Side-chain replacements in a minibinder against the response regulator MprA

The target was MprA from Nocardioides, a response regulator, and the sequence used may represent only one domain of the protein. Its binding site spanned helices and adjoining loops, with exposed aromatic and aliphatic side chains lying among charged ones. The binder was a helical protein of 87 residues.

Target sequence: MIVHVINVQEISLDPDTRRAWRAGDEITLSRKEFDLVHALIARAGDIVTREELMRDVWHTSFWTSSKTIDVHLGWVRRKLGDDSRNPHLITTIRGKGLRFETASPAA

Starting binder sequence: SGAERIRRRLIDLMERHEALQDIVQSDPEEALRRQERIIAEFREVQRDMAGVSDVDAFDRKVARLLGEVFREMLVLLERMVRARRAQ

Co-folded model of the target and the binder:
């Protein structure tokens, strides 16, 4: 199956080649960083639960902490230019999960 | 830069940590030994971070979270090895 390039806001992701861009400039994501962004951006606008992320990105056993999501989110936000205190791309929905926003909040 | 080298070391440690999934059931004693080495190296990175001027609050927060992940896994692995030895 061929998966098309996903474009949301200034971020583009190509699952076939595992390449990513920010405003047309290619960025390098680690394997887990890419998988995390892909899981979120493919469902942009929807909440993806932490349970879903552990299952879909980390293919969980109980051997690792769900805090690994937060570590990778920190690295991802830096590479995407997303402010962790007032993000415009990836929002933490307390008690529920993460959401890749379809549009930036008003300035 | 100094902060970039720190970030690469932290990423390497996380990747090695995540690779333990491949051996944790078949060889939990080796997984434990590797996790202990990861933690020892992580402590070295934490010490080196103190001397790097361009490490920011964001890098320090990520390192703190990573330390929490590593400690939680160490506890889990110690319990698994103890349980296996008791069989």
């Amino acid at each position: 199956m061929i998966v098309h390039v996903i474009n949301v806001q200034e971020i583009s992701l190509d699952p076939d080649t595992r390449r990513a861009w920010r405003a047309g400039d290619e960025i390098t994501l680690s394997r887990k960083e890419f998988d995390l962004v892909h899981a979120l951006i493919a469902r942009a606008g929807d909440i993806v639960t932490r349970e879903e992320l552990m299952r879909d990105v980390w293919h969980t056993s109980f051997w690792t902490s769900s805090k690994t999501i937060d570590v990778h989110l920190g690295w991802v936000r830096r590479k995407l230019g997303d402010d962790s205190r007032n993000p415009h791309l990836i929002t933490t929905i307390r008690g529920k999960g993460l959401r890749f926003e379809t549009a930036s909040p008003a300035a | 830069s100094g902060a970039e080298r720190i970030r690469r070391r932290l990423i390497d440690l996380m990747e090695r940590h995540e690779a333990l999934q491949d051996i944790v059931q078949s060889d939990p004693e080796e997984a434990l030994r590797r996790q202990e080495r990861i933690i020892a190296e992580f402590r070295e990175v934490q010490r080196d971070m103190a001397g790097v001027s361009d490490v920011d609050a964001f890098d320090r927060k990520v390192a703190r979270l990573l330390g929490e992940v590593f400690r939680e896994m160490l506890v889990l692995l110690e319990r698994m090895v103890r349980a296996r030895r008791a069989q």

The binder's first and third helices initially lay across the target's Val71 and Trp75, with the target's Arg78 toward one end of the interface and its Lys67 and Trp63 toward the other. Each mutant was made from, and compared with, the best design up to that point, called the current lead. However reasonable they may appear, all structures and binding effects described here were computed, not measured.

With asparagine in place of Gln21, the binder was predicted to bind about as tightly as before. The glutamine, on the first helix, had only grazed the target's Trp58, whereas the shorter amide rested against its Trp63. This exchange brought no evident advantage, and the starting design remained the current lead.

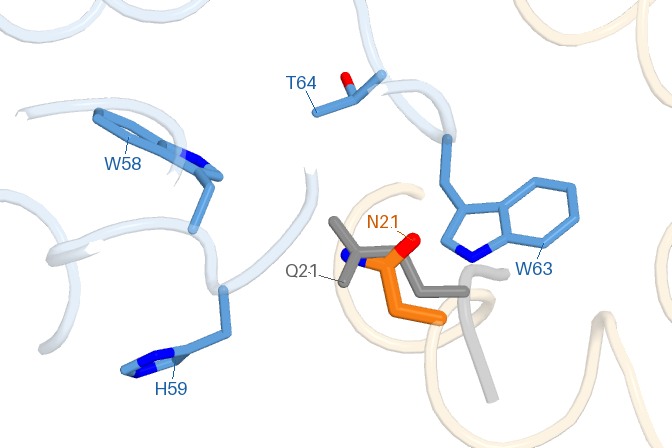
Asparagine in place of Gln21 near the target's Trp58 and Trp63, with the old side chain gray, the new one orange and target residues blue. The close-ups each come from a single predicted structure, whose polar contacts are dashed; only those that persist from model to model count as bonds in the text.

Serine in place of Val69 was predicted to impair binding. On the third helix, valine had packed against the target's Lys67, while serine made only glancing contact with that residue and with the target's Thr64, Ser65 and Thr68. A small hydroxyl side chain probably paid a price for leaving water without finding a good partner. Valine was retained.

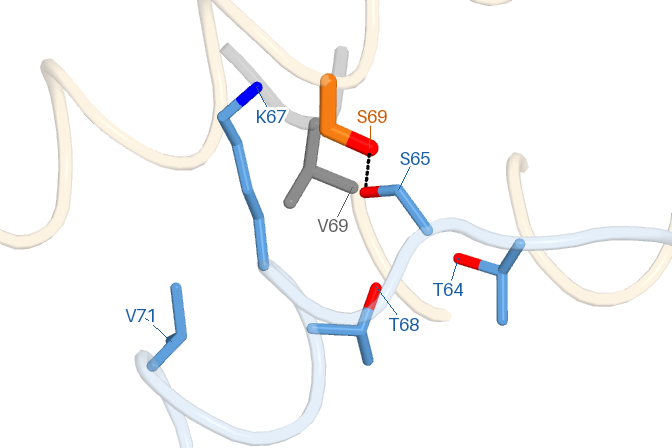
Serine in place of Val69, with the target's Thr64, Ser65, Lys67 and Thr68.

The mutant with methionine in place of Leu66 was expected to be a stronger binder. From the third helix, leucine had reached the target's Val71; methionine kept that contact and extended to the target's Trp75. Its longer, unbranched chain plausibly fitted both nonpolar surfaces at once. This mutant became the current lead.

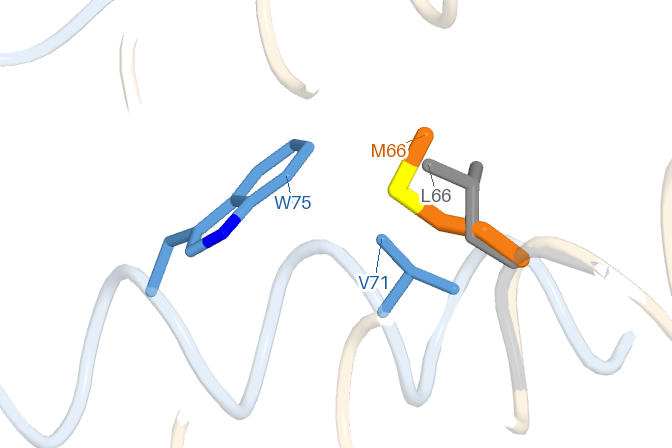
Methionine in place of Leu66, with the target's Val71 and Trp75.

For tryptophan in place of Val69, the predicted effect was strongly negative. In the current lead, valine lay against the target's Ser65, Lys67 and Thr68. Tryptophan kept only the latter two, and the target's Thr64 lost both a hydrogen bond from the binder's His17 and contact with its Met73. The indole was probably too bulky for the space and disturbed its neighbors, so the replacement was dropped.

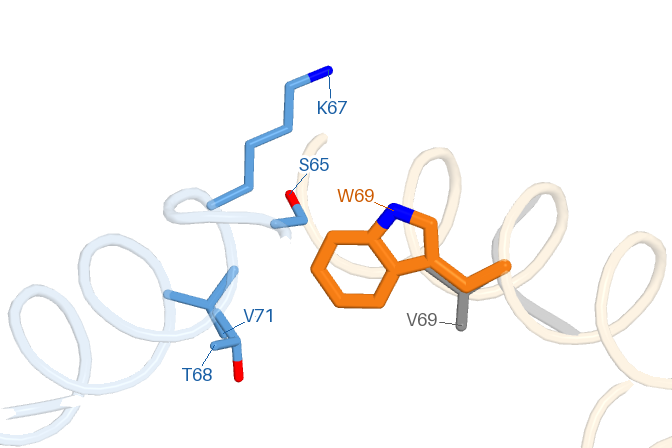
Tryptophan in place of Val69 near the target's Ser65, Lys67 and Thr68, with the old binder superimposed on the new pose.

Histidine in place of Arg7, glutamine in place of Ile11 and valine in place of Gln21, introduced together, were predicted to improve binding. All lay on the first helix. Arginine had sat near the like charge of the target's Arg78, whereas histidine packed against the target's Trp75. Glutamine preserved the isoleucine's contact with that same tryptophan and added a hydrogen bond to the target's Glu33. Valine stayed against the target's Trp63 but gave up the hydrogen bonds that Gln21 had by then formed with the backbone of the target's Trp58 and His59. Relief of repulsion and a new polar partner were both plausible contributors, though this mutant alone could not separate them. All three replacements passed into the current lead.

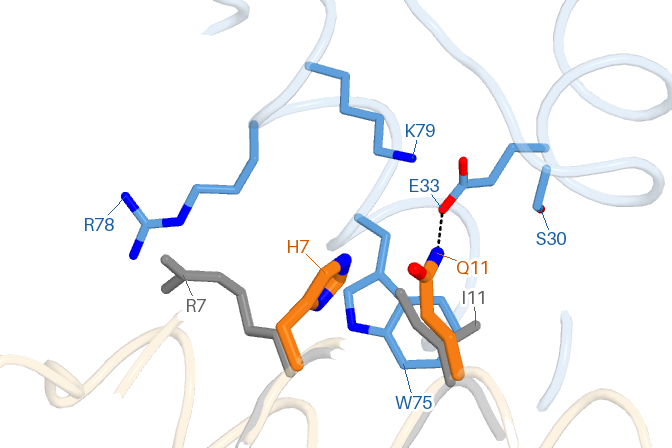
Histidine in place of Arg7 and glutamine in place of Ile11, with the target's Glu33, Trp75 and Arg78.

Restoring glutamine in place of Val21 left predicted binding essentially unchanged. The backbone hydrogen bonds to the target's Trp58 and His59 returned and contact with its Trp63 persisted, although the binder's His17 lost its bond to the target's Thr64. The preceding gain therefore probably arose from binder position 7, position 11 or both. Valine stayed in the current lead.

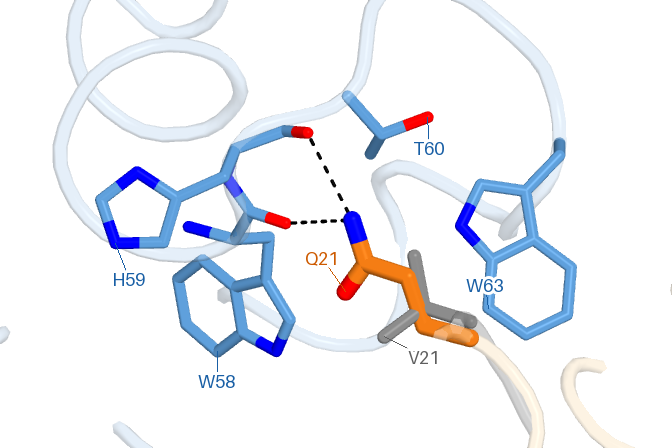
Glutamine in place of Val21, with the target's Trp58, His59 and Trp63.

A mutant combining tyrosine in place of Met14, threonine in place of Gln25 and glutamine in place of Met66 was expected to be neither a stronger nor a weaker binder. On the first helix, tyrosine kept the methionine's contacts with the target's Val71, His72 and Trp75 and added a hydrogen bond to its Thr68. Binder position 25 remained marginal, brushing the target's Trp63 instead of Phe62, and Gln66 covered the target's Val71 and Trp75 as methionine had. Meanwhile, the binder's Glu18 and His17 lost hydrogen bonds to the target's His72 and Thr64, respectively. Gains and losses may have canceled, and none of these replacements was kept.

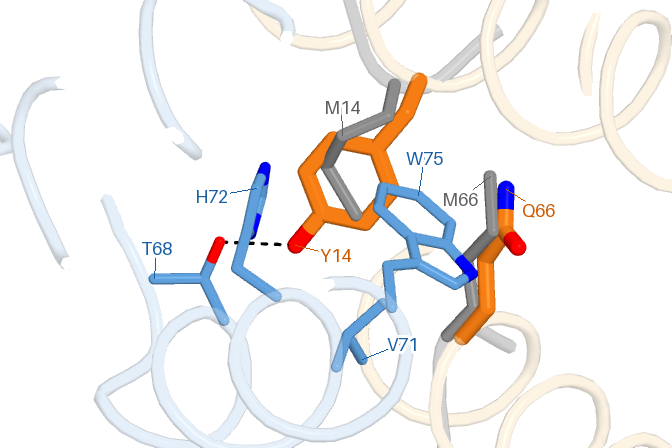
Tyrosine in place of Met14 and glutamine in place of Met66, with the target's Thr68, Val71, His72 and Trp75.

The predicted effect of aspartate in place of Glu68 was neutral. Glutamate had formed a salt bridge from the third helix to the target's Lys67, which the shorter acid scarcely reached. That bridge may have been dispensable because the binder's Glu72 paired with the same lysine. The current lead was unchanged.

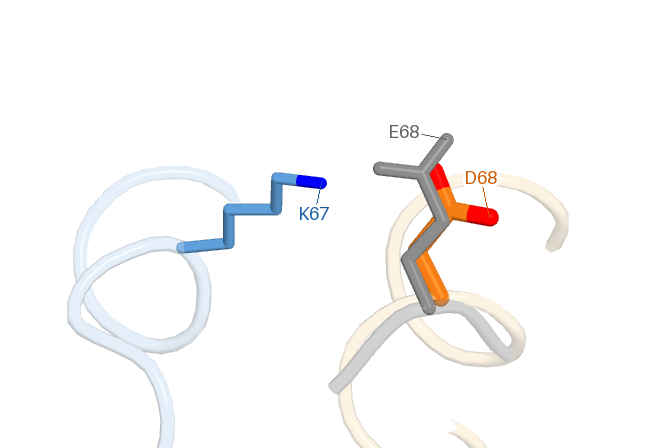
Aspartate in place of Glu68, with the target's Lys67.

Proline in place of Val69 was predicted neither to improve nor to impair binding. Of the valine's target partners, Ser65, Lys67 and Thr68, it kept only the lysine, and the binder's Gln11 and His17 lost their hydrogen bonds across the interface. Proline usually strains a helix, and the contacts did not explain the absence of a penalty, although its compact, nonpolar ring may have suited the space. It was not adopted.

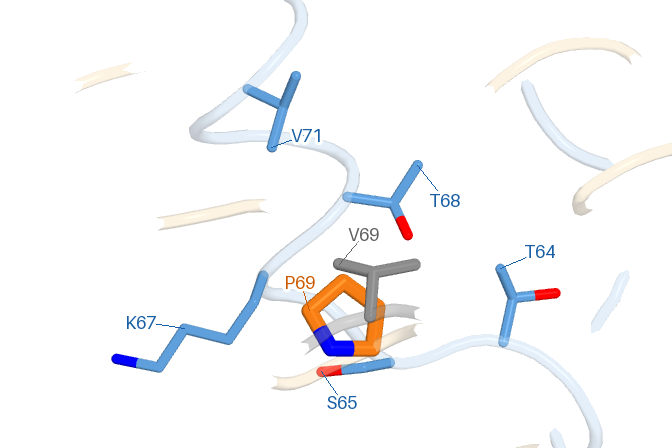
Proline in place of Val69, with the target's Ser65, Lys67 and Thr68.

With aspartate in place of Glu18, the design was expected to be an equally strong binder. From the first helix, both acids lay against the target's Lys32 and hydrogen-bonded to its Trp58 and His72. Aspartate added a bond to the target's Thr68, while the binder's His17 lost its bond to the target's Thr64. A carboxylate of either length apparently satisfied this cluster of donors, and glutamate was retained.

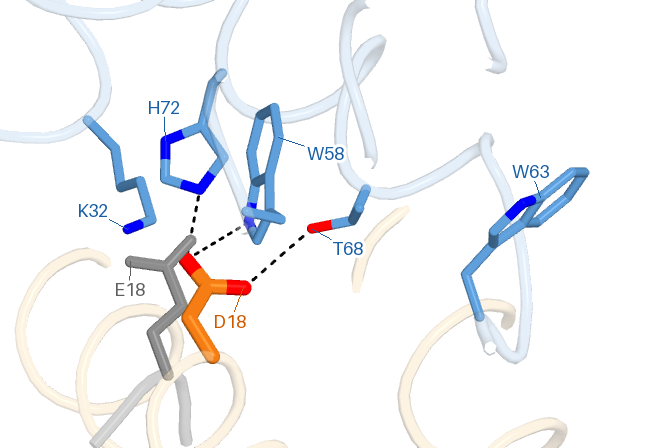
Aspartate in place of Glu18, with the target's Lys32, Trp58, Thr68 and His72.

Alanine in place of Val69 made no appreciable difference to predicted binding. The methyl group still met the target's Lys67 but no longer its Ser65 or Thr68, and the binder's Glu68 traded its salt bridge to the lysine for simple packing. Since alanine was tolerated, the earlier penalty for serine more likely reflected polarity than small size, though serine had been tested in a different background. Valine again remained.

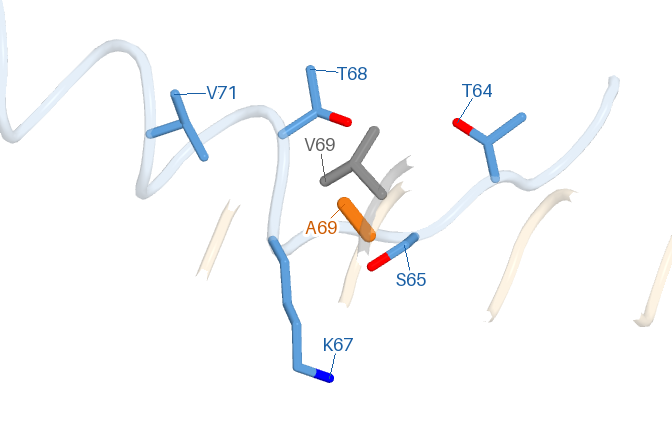
Alanine in place of Val69, with the target's Ser65, Lys67 and Thr68.

The mutant carrying valine in place of Leu76 was predicted to bind as tightly as the current lead. Both side chains, farther along the third helix, rested on the target's Trp63. The smaller one evidently still reached the indole, but gave no reason to replace leucine.

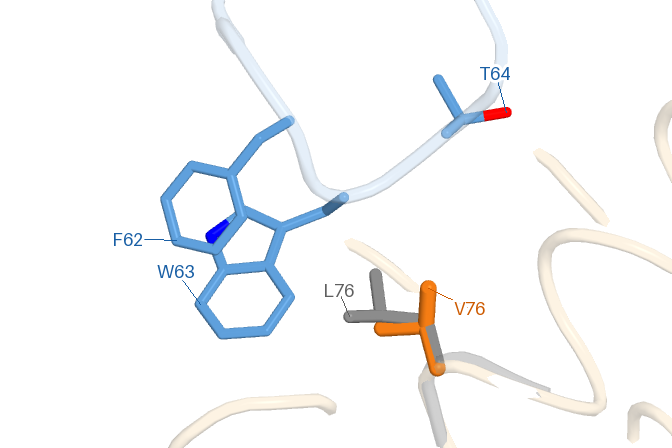
Valine in place of Leu76, with the target's Phe62, Trp63 and Thr64.

For phenylalanine in place of Leu76, the predicted effect was negligible. The ring met the target's Trp63 as leucine had, while the binder's His17 and Met73 lost contact with the target's Thr64. This position seemed to accept nonpolar side chains of various sizes without rewarding an aromatic one, and leucine was kept.

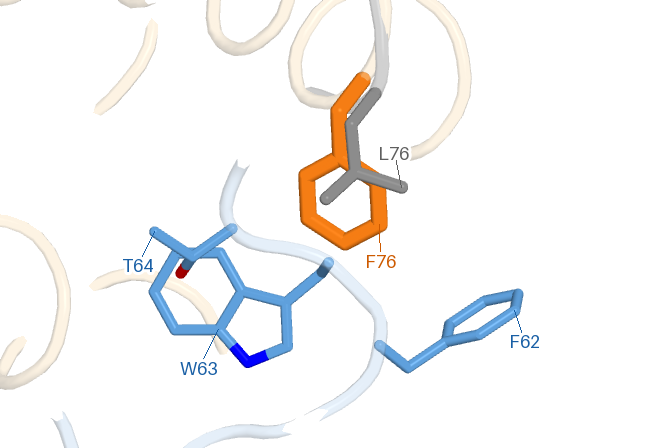
Phenylalanine in place of Leu76, with the target's Phe62, Trp63 and Thr64.

Lysine in place of Leu10 was predicted to leave binding much as it was. Leucine, on the first helix, had hardly reached the target's Trp75, whereas the longer lysine lay against it. Losses elsewhere, including contacts of the binder's Met14 with the target's His72 and of its Val62 with the target's Val71, may have offset this. The replacement was not carried forward.

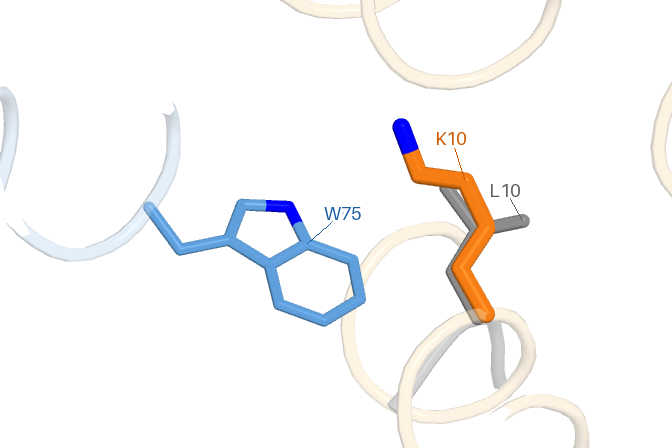
Lysine in place of Leu10, with the target's Trp75.

Tryptophan in place of Met73 gave a mutant expected to be a comparable binder. Methionine had reached from the third helix to the target's Trp63 and Thr64, and tryptophan kept only the former. The binder's Met80 gained contact with the target's Phe62 as its His17 lost the bond to the target's Thr64. This edge of the interface apparently accommodated bulk without profiting from it, and the current lead stood.

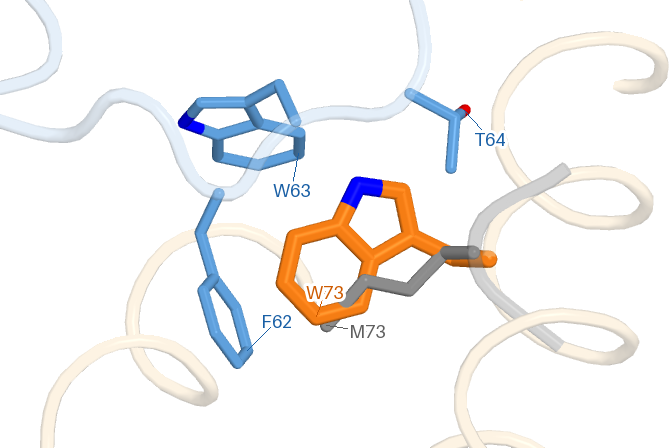
Tryptophan in place of Met73, with the target's Phe62, Trp63 and Thr64.

With lysine in place of Met66, the design was predicted to bind far more weakly. Lysine still touched the target's Val71 but not its Trp75. The binder's His7 also parted from that tryptophan, its Gln11 from the target's Glu33, and its Met14 from the target's His72. Because uncharged glutamine had been tolerated here, albeit alongside other replacements, the likely cause was a positive charge placed against a nonpolar patch. Methionine was retained.

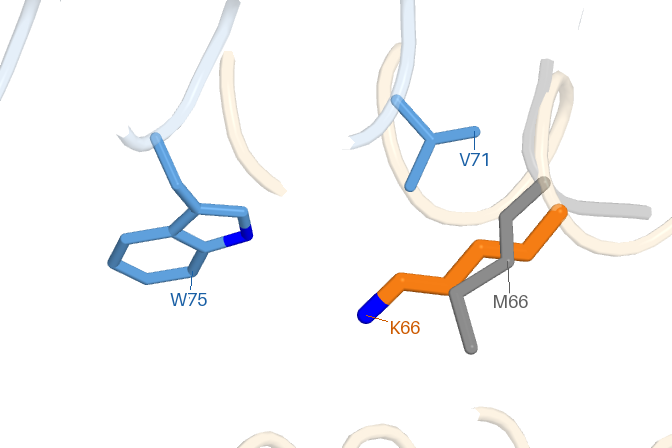
Lysine in place of Met66, with the target's Val71 and Trp75.

The predicted effect of asparagine in place of Phe58 was positive. Near the start of the third helix, phenylalanine had packed against the target's Gly74, Arg78 and Ser84, whereas asparagine only skimmed the glycine and serine. Elsewhere, the binder's Leu77 gained contact with the target's Trp63, while its Met73 lost contact with that residue and the target's Thr64. The contacts did not readily explain the gain, though removing a bulky ring from a polar margin may have let the helix settle differently. This mutant became the current lead.

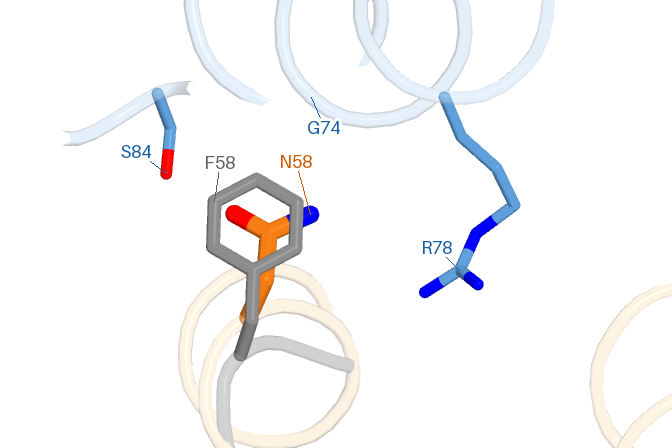
Asparagine in place of Phe58, with the target's Gly74, Arg78 and Ser84.

That mutant was the best design overall, with a confidently modelled interface, and was predicted to bind far more tightly than the starting design. It differed from the start by His7, Gln11, Val21, Asn58 and Met66.

Final binder sequence: SGAERIHRRLQDLMERHEALVDIVQSDPEEALRRQERIIAEFREVQRDMAGVSDVDANDRKVARLMGEVFREMLVLLERMVRARRAQ

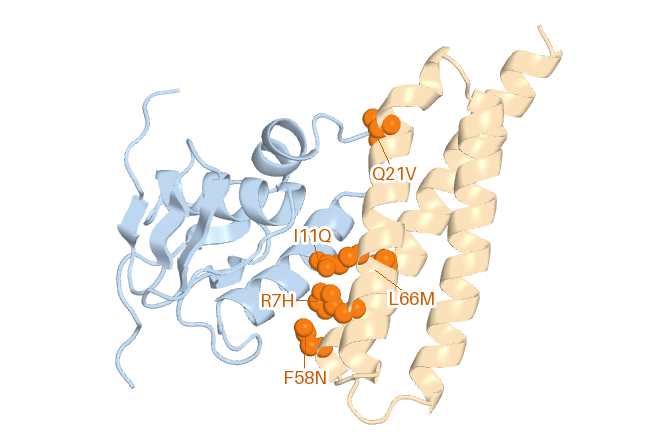
The final complex, with the target pale blue, the binder pale orange and the side chains that differ from the start shown as orange spheres.

Taken together, the predictions favored covering the target's Val71 and Trp75 with uncharged side chains at binder positions 14, 62 and 66, with methionine preferred to leucine at 66. Beside this patch they favored histidine at binder position 7 and glutamine at 11, although these were never tested separately. At the target's Lys67 and Thr68, they favored a compact nonpolar residue at binder position 69.

Around this core, the modelled interface used an acid of either length at binder position 18 for the target's Trp58 and His72. The binder's Asp56 and Asp59 paired with the target's Arg78, and its Glu72 with the target's Lys67, though none of these three was varied. Nonpolar residues at binder positions 21, 24, 76, 77 and 80 covered the target's Trp63, where larger aromatic side chains brought no predicted gain. The predictions argued against lysine at binder position 66 and serine or tryptophan at 69, and at 58 they favored a small polar amide over phenylalanine.